# Fitting a minibinder to a bacterial aspartate kinase

The target, a bacterial aspartate kinase sequence: MSGKIECGGLTRRENLVLVELRGFAPLAGHRRNVLKRFGDYAIPLCYLTVGWDADDAENLSICLSRADLERAEPLLAMLSTEIAPRRVVTWHPVTILTVYGPHFLERYGLANEFIATLADHRLTVLSICSSVNSVSFVVHERDVETTVHALSERFNWPD

The starting binder, 64 residues long: DDDVEFEILEFDVEDEDGETERFTVAIVRDGDDIQVNVALADEDIDGNLLYEAMVLLDEYLEEH

Predicted structure:
């Protein structure tokens, strides 16, 4: 009980799809083309990370509503051809869990505390996005309640 | 030893209606790994606005 980290809130966005485009050439045109095409298809996004690993390959992760998945499929096929990623991975249904608090980035160990907590419960984190005042986790929707329970062991938040 | 470095950027983008959308972007550097996190605040965002924000980010990265 004593010693839990106080947070500003927890939110959930359910019924989502996580799409990962992994291992493509790190050209600005590629990541911008992905976003432009989703905009042109009028498929809104609710999650975005872009990463580069030690091999200088680019990875892009996005989330969209599962209701839009069927409309997105031909777009994703087109993007796979244009960008030629090593892998395209799609996960659904997924949930984004967002924990709010003051200045999470100033406490670099906090993201690691979340990851370690979930690993101790053998839970999978599909993607993580840390910002100034929040940390978002993409998890399998079937794991949401177990994930929230695991986090509550080290963190408190108002309902 | 994993020294993680953070850089926080804010970009203002105008939509078709002239309304300004602000994007907070965190650049996270962990050794050779770099990740750009775009805070979307539990909102559904038009890819055309994210495209414009990414153009601004790319210009920043080319200068720095």
């Amino acid at each position: 009980m004593s010693g839990k980290i106080e947070c500003g809130g927890l939110t959930r966005r359910e019924n989502l799809v996580l799409v990962e485009l992994r291992g493509f050439a790190p050209l600005a045109g590629h990541r911008r083309n992905v976003l432009k095409r989703f905009g042109d298809y009028a498929i809104p996004l609710c999650y975005l990370t872009v990463g580069w690993d030690a091999d200088d390959a680019e990875n892009l992760s996005i989330c969209l509503s599962r209701a839009d998945l069927e409309r997105a499929e031909p777009l994703l096929a087109m993007l796979s051809t244009e960008i030629a990623p090593r892998r395209v991975v799609t996960w659904h249904p997924v949930t984004i869990l967002t924990v709010y608090g003051p200045h999470f980035l100033e406490r670099y160990g906090l993201a690691n505390e979340f990851i370690a907590t979930l690993a101790d419960h053998r839970l999978t984190v599909l993607s993580i996005c840390s910002s100034v005042n929040s940390v978002s986790f993409v998890v399998h929707e079937r794991d949401v309640e177990t994930t929230v329970h695991a986090l509550s062991e080290r963190f408190n938040w108002p309902d | 030893d994993d020294d993680v470095e953070f850089e926080i950027l804010e970009f203002d983008v105008e939509d078709e209606d002239g309304e300004t959308e602000r994007f907070t972007v965190a650049i996270v550097r962990d050794g050779d790994d770099i990740q750009v996190n775009v805070a979307l605040a539990d909102e559904d965002i038009d890819g055309n606005l994210l495209y414009e924000a990414m153009v601004l980010l790319d210009e920043y990265l080319e200068e720095h």

At the site, the binder's third strand pairs with the target strand running from L48 to W52. A binder loop then passes target R13 and Y100, and the binder's helix lies against target R31, R32, L35 and K36.

All structures and binding outcomes here are computed rather than measured, so they may be mistaken. Each mutant is compared with the baseline, the best design so far, and changes always refer to the binder.

## The loop and the helix

Suppose I8M, D44E, N48G and Y51F were present: would binding be poorer? Binder I8 touches target L105 and V132, D44 forms a salt bridge with target R13, and N48 and Y51 meet target K36.

Prediction: yes, poorer. M8 loses target L105, E44 the salt bridge, and G48 a hydrogen bond to target K36. These losses may add up.

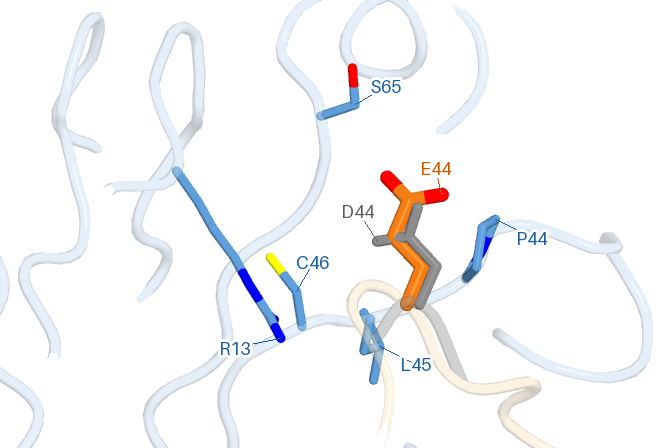
D44E near target R13 and P44, with the old side chain gray, the new one orange and target residues blue. Only one of the repeated predictions is pictured each time, with dashes for its possible hydrogen bonds; some don't hold up in repeat predictions, and the text doesn't count them.

Binder F6 touches target L105 and Y108, G47 grazes the target helix, and L50 nestles against target L35, L45 and L48. With F6L, G47S and L50I, does the binder hold on as well?

Prediction: no, less well. S47 reaches target F38, but L6 loses target L105 and I50 loses target L48. Isoleucine, branching nearer the backbone, may fit this greasy patch less comfortably.

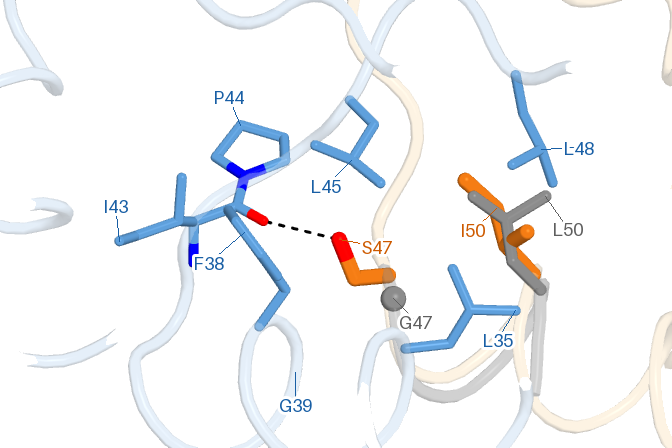
G47S and L50I beside target L35, F38, L45 and L48.

Binder D42 hydrogen-bonds to target T11 and Y100, D44 pairs with target R13, and D58 with target R31 and R32. Can I order D42N, D44R and D58N without risking binding?

Prediction: no, binding likely drops sharply. No reliable bound arrangement emerges. Removing acids near the target's arginines, while adding an arginine, plausibly turns attraction into repulsion.

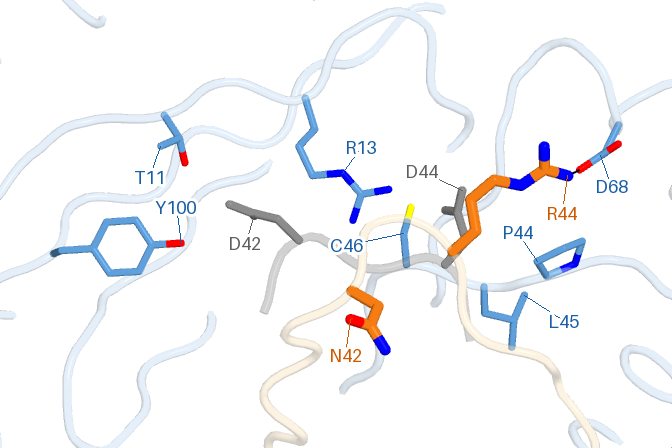
D44R and D42N near target T11, R13 and Y100.

Do D33E, E43N and L50F bring stronger binding? Binder D33 and E43 only skim the target, while L50 fills its greasy patch.

Prediction: no, binding weakens. F50 keeps leucine's partners and E33 reaches target D53. Small gains and losses elsewhere offer no clear explanation.

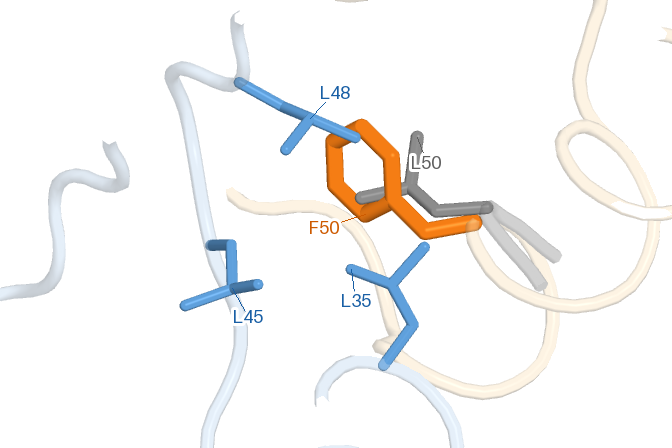
L50F among target L35, L45 and L48.

## The third strand and its neighbors

Binder D32 touches target A54, N37 lies against target C129 and S130, and N48 bonds to target K36. Is the D32E, N37H, N48H mutant an upgrade or a downgrade?

Prediction: an upgrade, and the new baseline. H37 adds target T49 while keeping a hydrogen bond to the backbone of target S130, and H48 bonds to target D40. Either histidine could help by combining a broad ring with polar atoms.

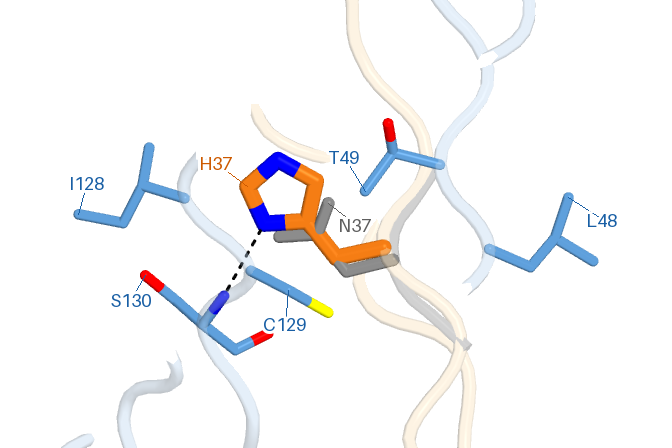
N37H beside target T49, C129 and S130.

Do A39H, A41V and L50F make the binder weaker? Binder A39 and A41 merely brush target S131 and Y100, respectively, and L50 occupies the greasy patch.

Prediction: yes, much weaker. H39 gains target Y47, I96 and C129, but binder L40 loses target C46 and Y47. The added bulk may crowd the loop, and F50 is a repeat suspect.

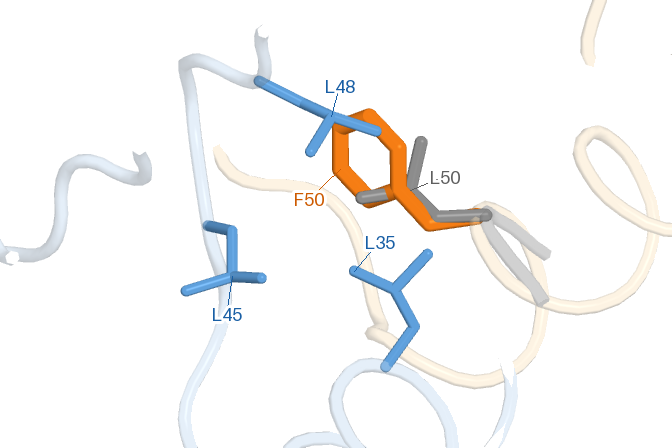
L50F against target L35, L45 and L48.

## Around the loop

Binder D1 grazes target N112, D44 pairs with target R13, and L61 has no consistent partner. Suppose we made D1N, D44P and L61D: would binding suffer?

Prediction: yes, badly. The salt bridge disappears, and binder D42 loses its bonds to target T11 and T98. Proline may distort the loop, or aspartate may unsettle the helix.

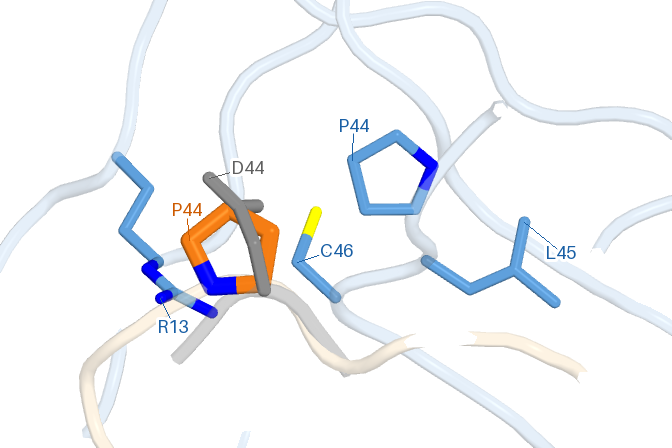
D44P near target R13 and P44.

Does the binder still hold on as well with A26I, E43K, D46N and H48N? Binder H48 bonds to target D40, while the other three hardly meet the target.

Prediction: yes, about as well, and the baseline stays. N48 bonds to target K36 instead, and I26 reaches target L105. The bonds to target D40 seem replaceable.

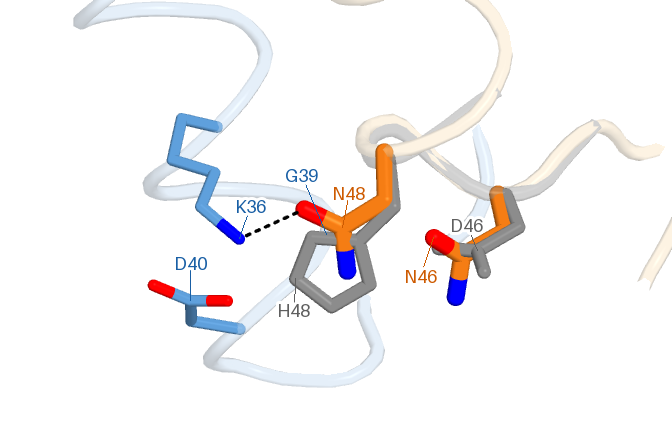
H48N and D46N beside target K36, G39 and D40.

Binder A41 skims target Y100, I45 pairs backbones with target L45, and Y51 rests on target R32 and K36. Can I safely order A41E, I45V and Y51L?

Prediction: yes, binding should improve, and all three are carried forward. Each keeps the same partners, and binder M54 regains target R31. The contacts say little about why this helps.

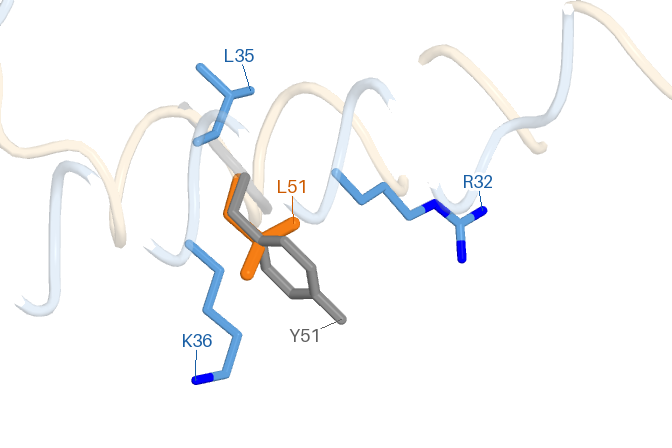
Y51L beside target R32, L35 and K36.

Do I8N, L40M, D42G and L57I strengthen binding? Binder I8 touches target V132, L40 meets target C46 and Y47, D42 bonds to target T11, T98 and Y100, and L57 has no lasting contact.

Prediction: yes, and this becomes the baseline. M40 adds target L45 and L48, G42's backbone bonds to target R13, and binder E41 now lies against target T98 and Y100 and bonds to target S134. Flexible methionine and glycine may let the loop settle more snugly.

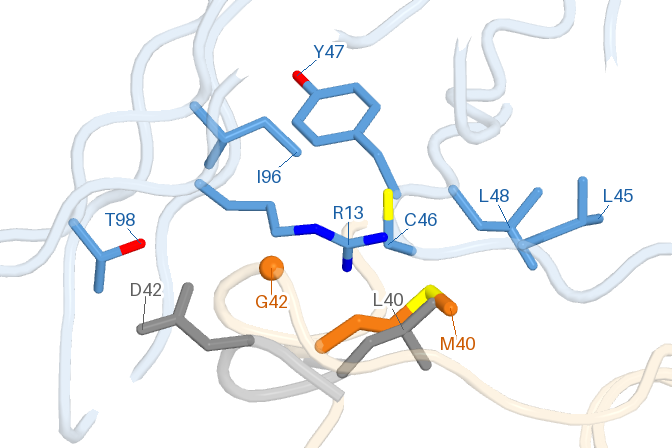
L40M and D42G near target R13, L45, C46, Y47 and L48.

## The strands and the helix face

Binder N8 touches target V132, E43 grazes target R13, and L50 contacts target L35 and L45. Are N8F, E43Y and L50S an upgrade or a downgrade?

Prediction: a large downgrade. The complex cannot be modelled with confidence. Small, polar serine probably leaves the greasy patch poorly covered, though the new rings could also interfere.

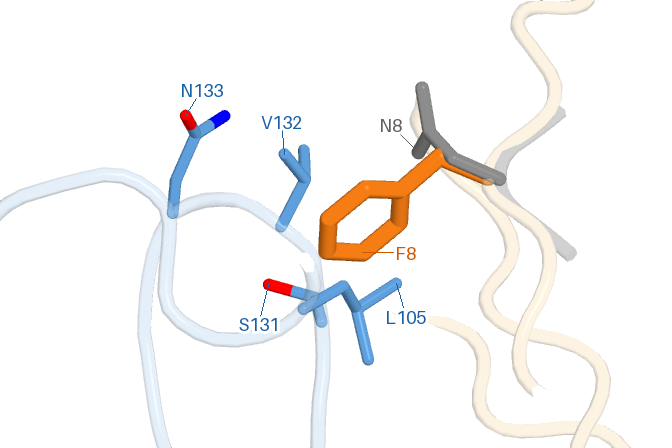
N8F laid onto the earlier design's pose, near target L105 and V132.

Do D33S, G47A and H48F weaken the binder? Binder D33 and G47 make only glancing contact, while H48 bonds to target D40.

Prediction: no, binding is essentially unchanged, so the baseline stands. A47 reaches target F38, and F48 covers target K36, G39 and D40 without hydrogen bonds. Covering this surface may be enough.

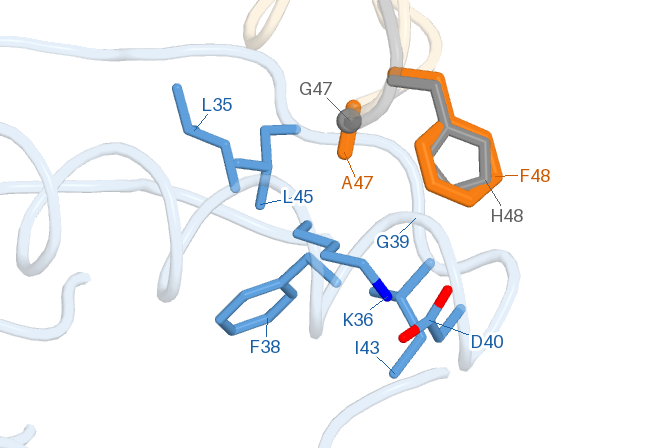
H48F and G47A beside target K36, F38, G39 and D40.

Binder F6 touches target L105, N8 meets target V132, A26 skims target S130 and S131, and V36 pairs with target V50. Suppose F6L, N8P, A26L and V36I were present: would binding be poorer?

Prediction: no, about as good, and the baseline remains. L6 shifts to target Y108, P8 picks up target L105, and L26 presses against both serines. I36 preserves the backbone pairing, which may matter more than the extra contact.

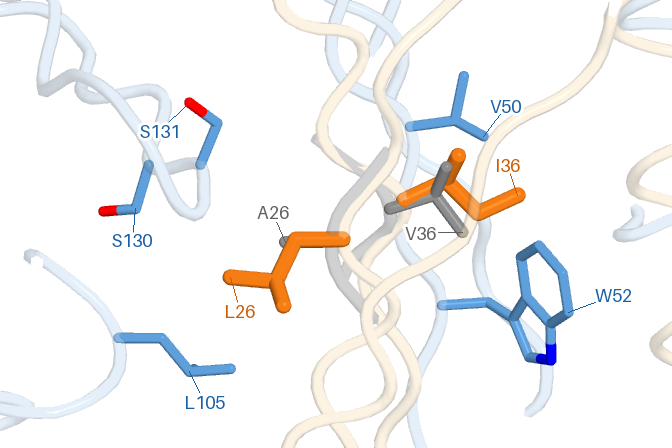
V36I and A26L near target V50, W52, S130 and S131.

With V36P, H37W and L50S, does the binder keep its grip? Binder V36 pairs with target V50, H37 bonds to target S130, and L50 covers target L35 and L45.

Prediction: no, it holds far less well. Both those hydrogen bonds vanish, as does binder I34's pairing with target W52, and S50 loses target L45. Proline lacks a backbone NH, so it probably disrupts the shared sheet.

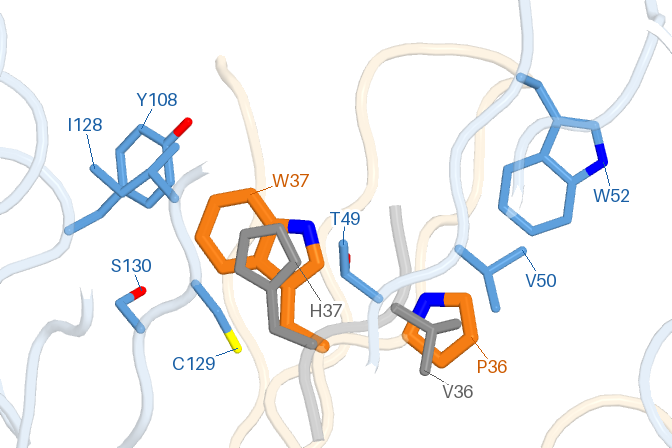
H37W and V36P beside target T49, V50, W52 and S130.

## Charged contacts and the rim

Binder D1 grazes target Y108, E43 brushes target R13, and D44 forms its salt bridge with that arginine. Can I order D1E, E43R and D44L without losing binding?

Prediction: yes, binding should hold steady, leaving the baseline in place. L44 gives up the salt bridge and lies against target P44 and C46. Nonpolar contact may compensate, so the earlier setbacks involving this position need not reflect that bridge alone.

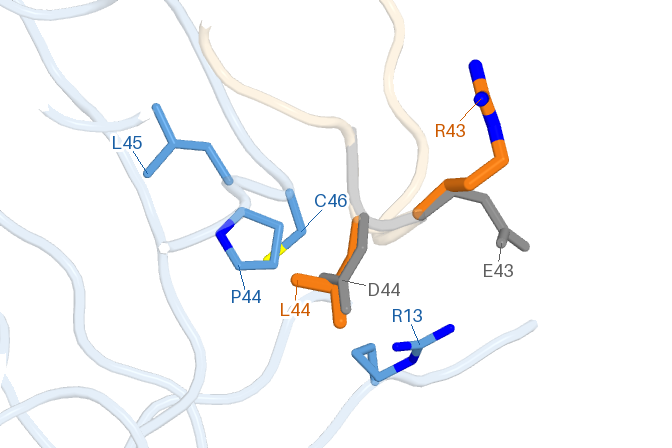
D44L and E43R near target R13, P44 and C46.

Do N8Y, G47V and D58W bring stronger binding? Binder N8 touches target V132, G47 skims target L35 and G39, and D58 pairs with target R31 and R32.

Prediction: no, binding weakens greatly. W58 loses the salt bridges, V47 pushes in among target L35, F38 and L45, and binder H48 loses its bonds to target D40. Crowding and lost charge pairing are both plausible causes.

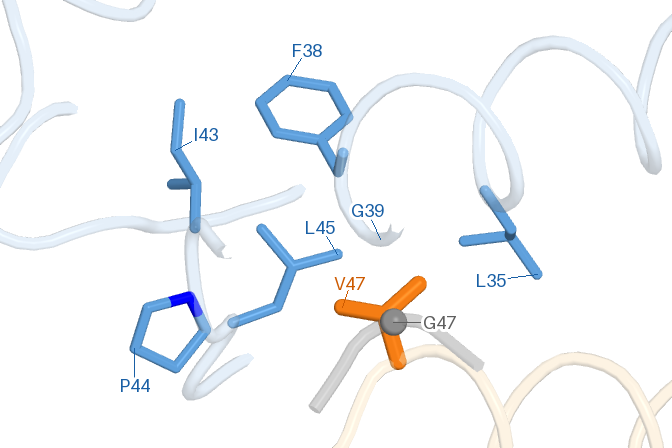
G47V among target L35, F38, G39, P44 and L45.

Binder V4 touches target Y108, while I34 and V45 pair backbones with target W52 and L45, respectively. Are V4L, I34M and V45F an upgrade or a downgrade?

Prediction: neither, a sideways move that leaves the baseline as it is. L4 only grazes target Y108, but both pairings survive, probably because they depend little on the side chain.

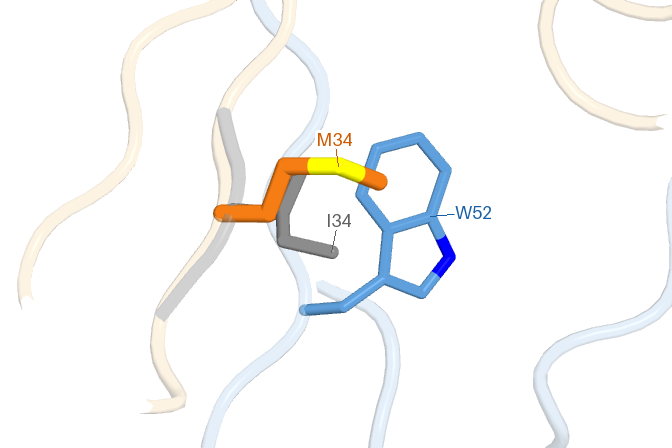
I34M beside target W52.

## What this target wants

The best design combines D32E, N37H and N48H with A41E, I45V and Y51L, plus I8N, L40M, D42G and L57I. It is predicted to bind far better than the start.

Its sequence: DDDVEFENLEFDVEDEDGETERFTVAIVRDGEDIQVHVAMEGEDVDGHLLLEAMVLIDEYLEEH

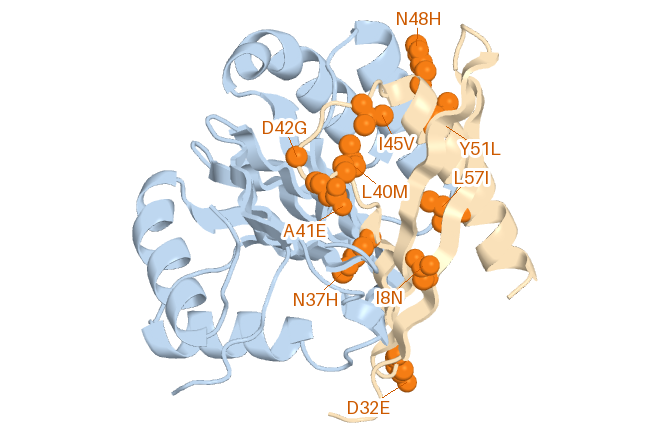
The final complex, with the target pale blue, the binder pale orange and changed side chains as orange spheres.

Because the changes came in groups, no single one earns the credit. Still, the predictions favor intact backbone pairing from binder positions 34, 36, 38 and 45 to target W52, V50, L48 and L45. They favor histidine at binder 37, against target T49, C129 and S130, and a loop of M40, E41 and G42.

On the binder's helix, they favor leucine at 50 against target L35 and L45, leucine at 51, and aspartate at 58 facing target R31 and R32. Binder 47 does best small, while 48 accepts histidine, asparagine or phenylalanine, and 44 accepts aspartate or leucine.

Predicted binding fell in every mutant that replaced binder L50 or D58, put proline at 36 or 44, placed arginine at 44, or added an aromatic ring at 8. Those are the changes to avoid.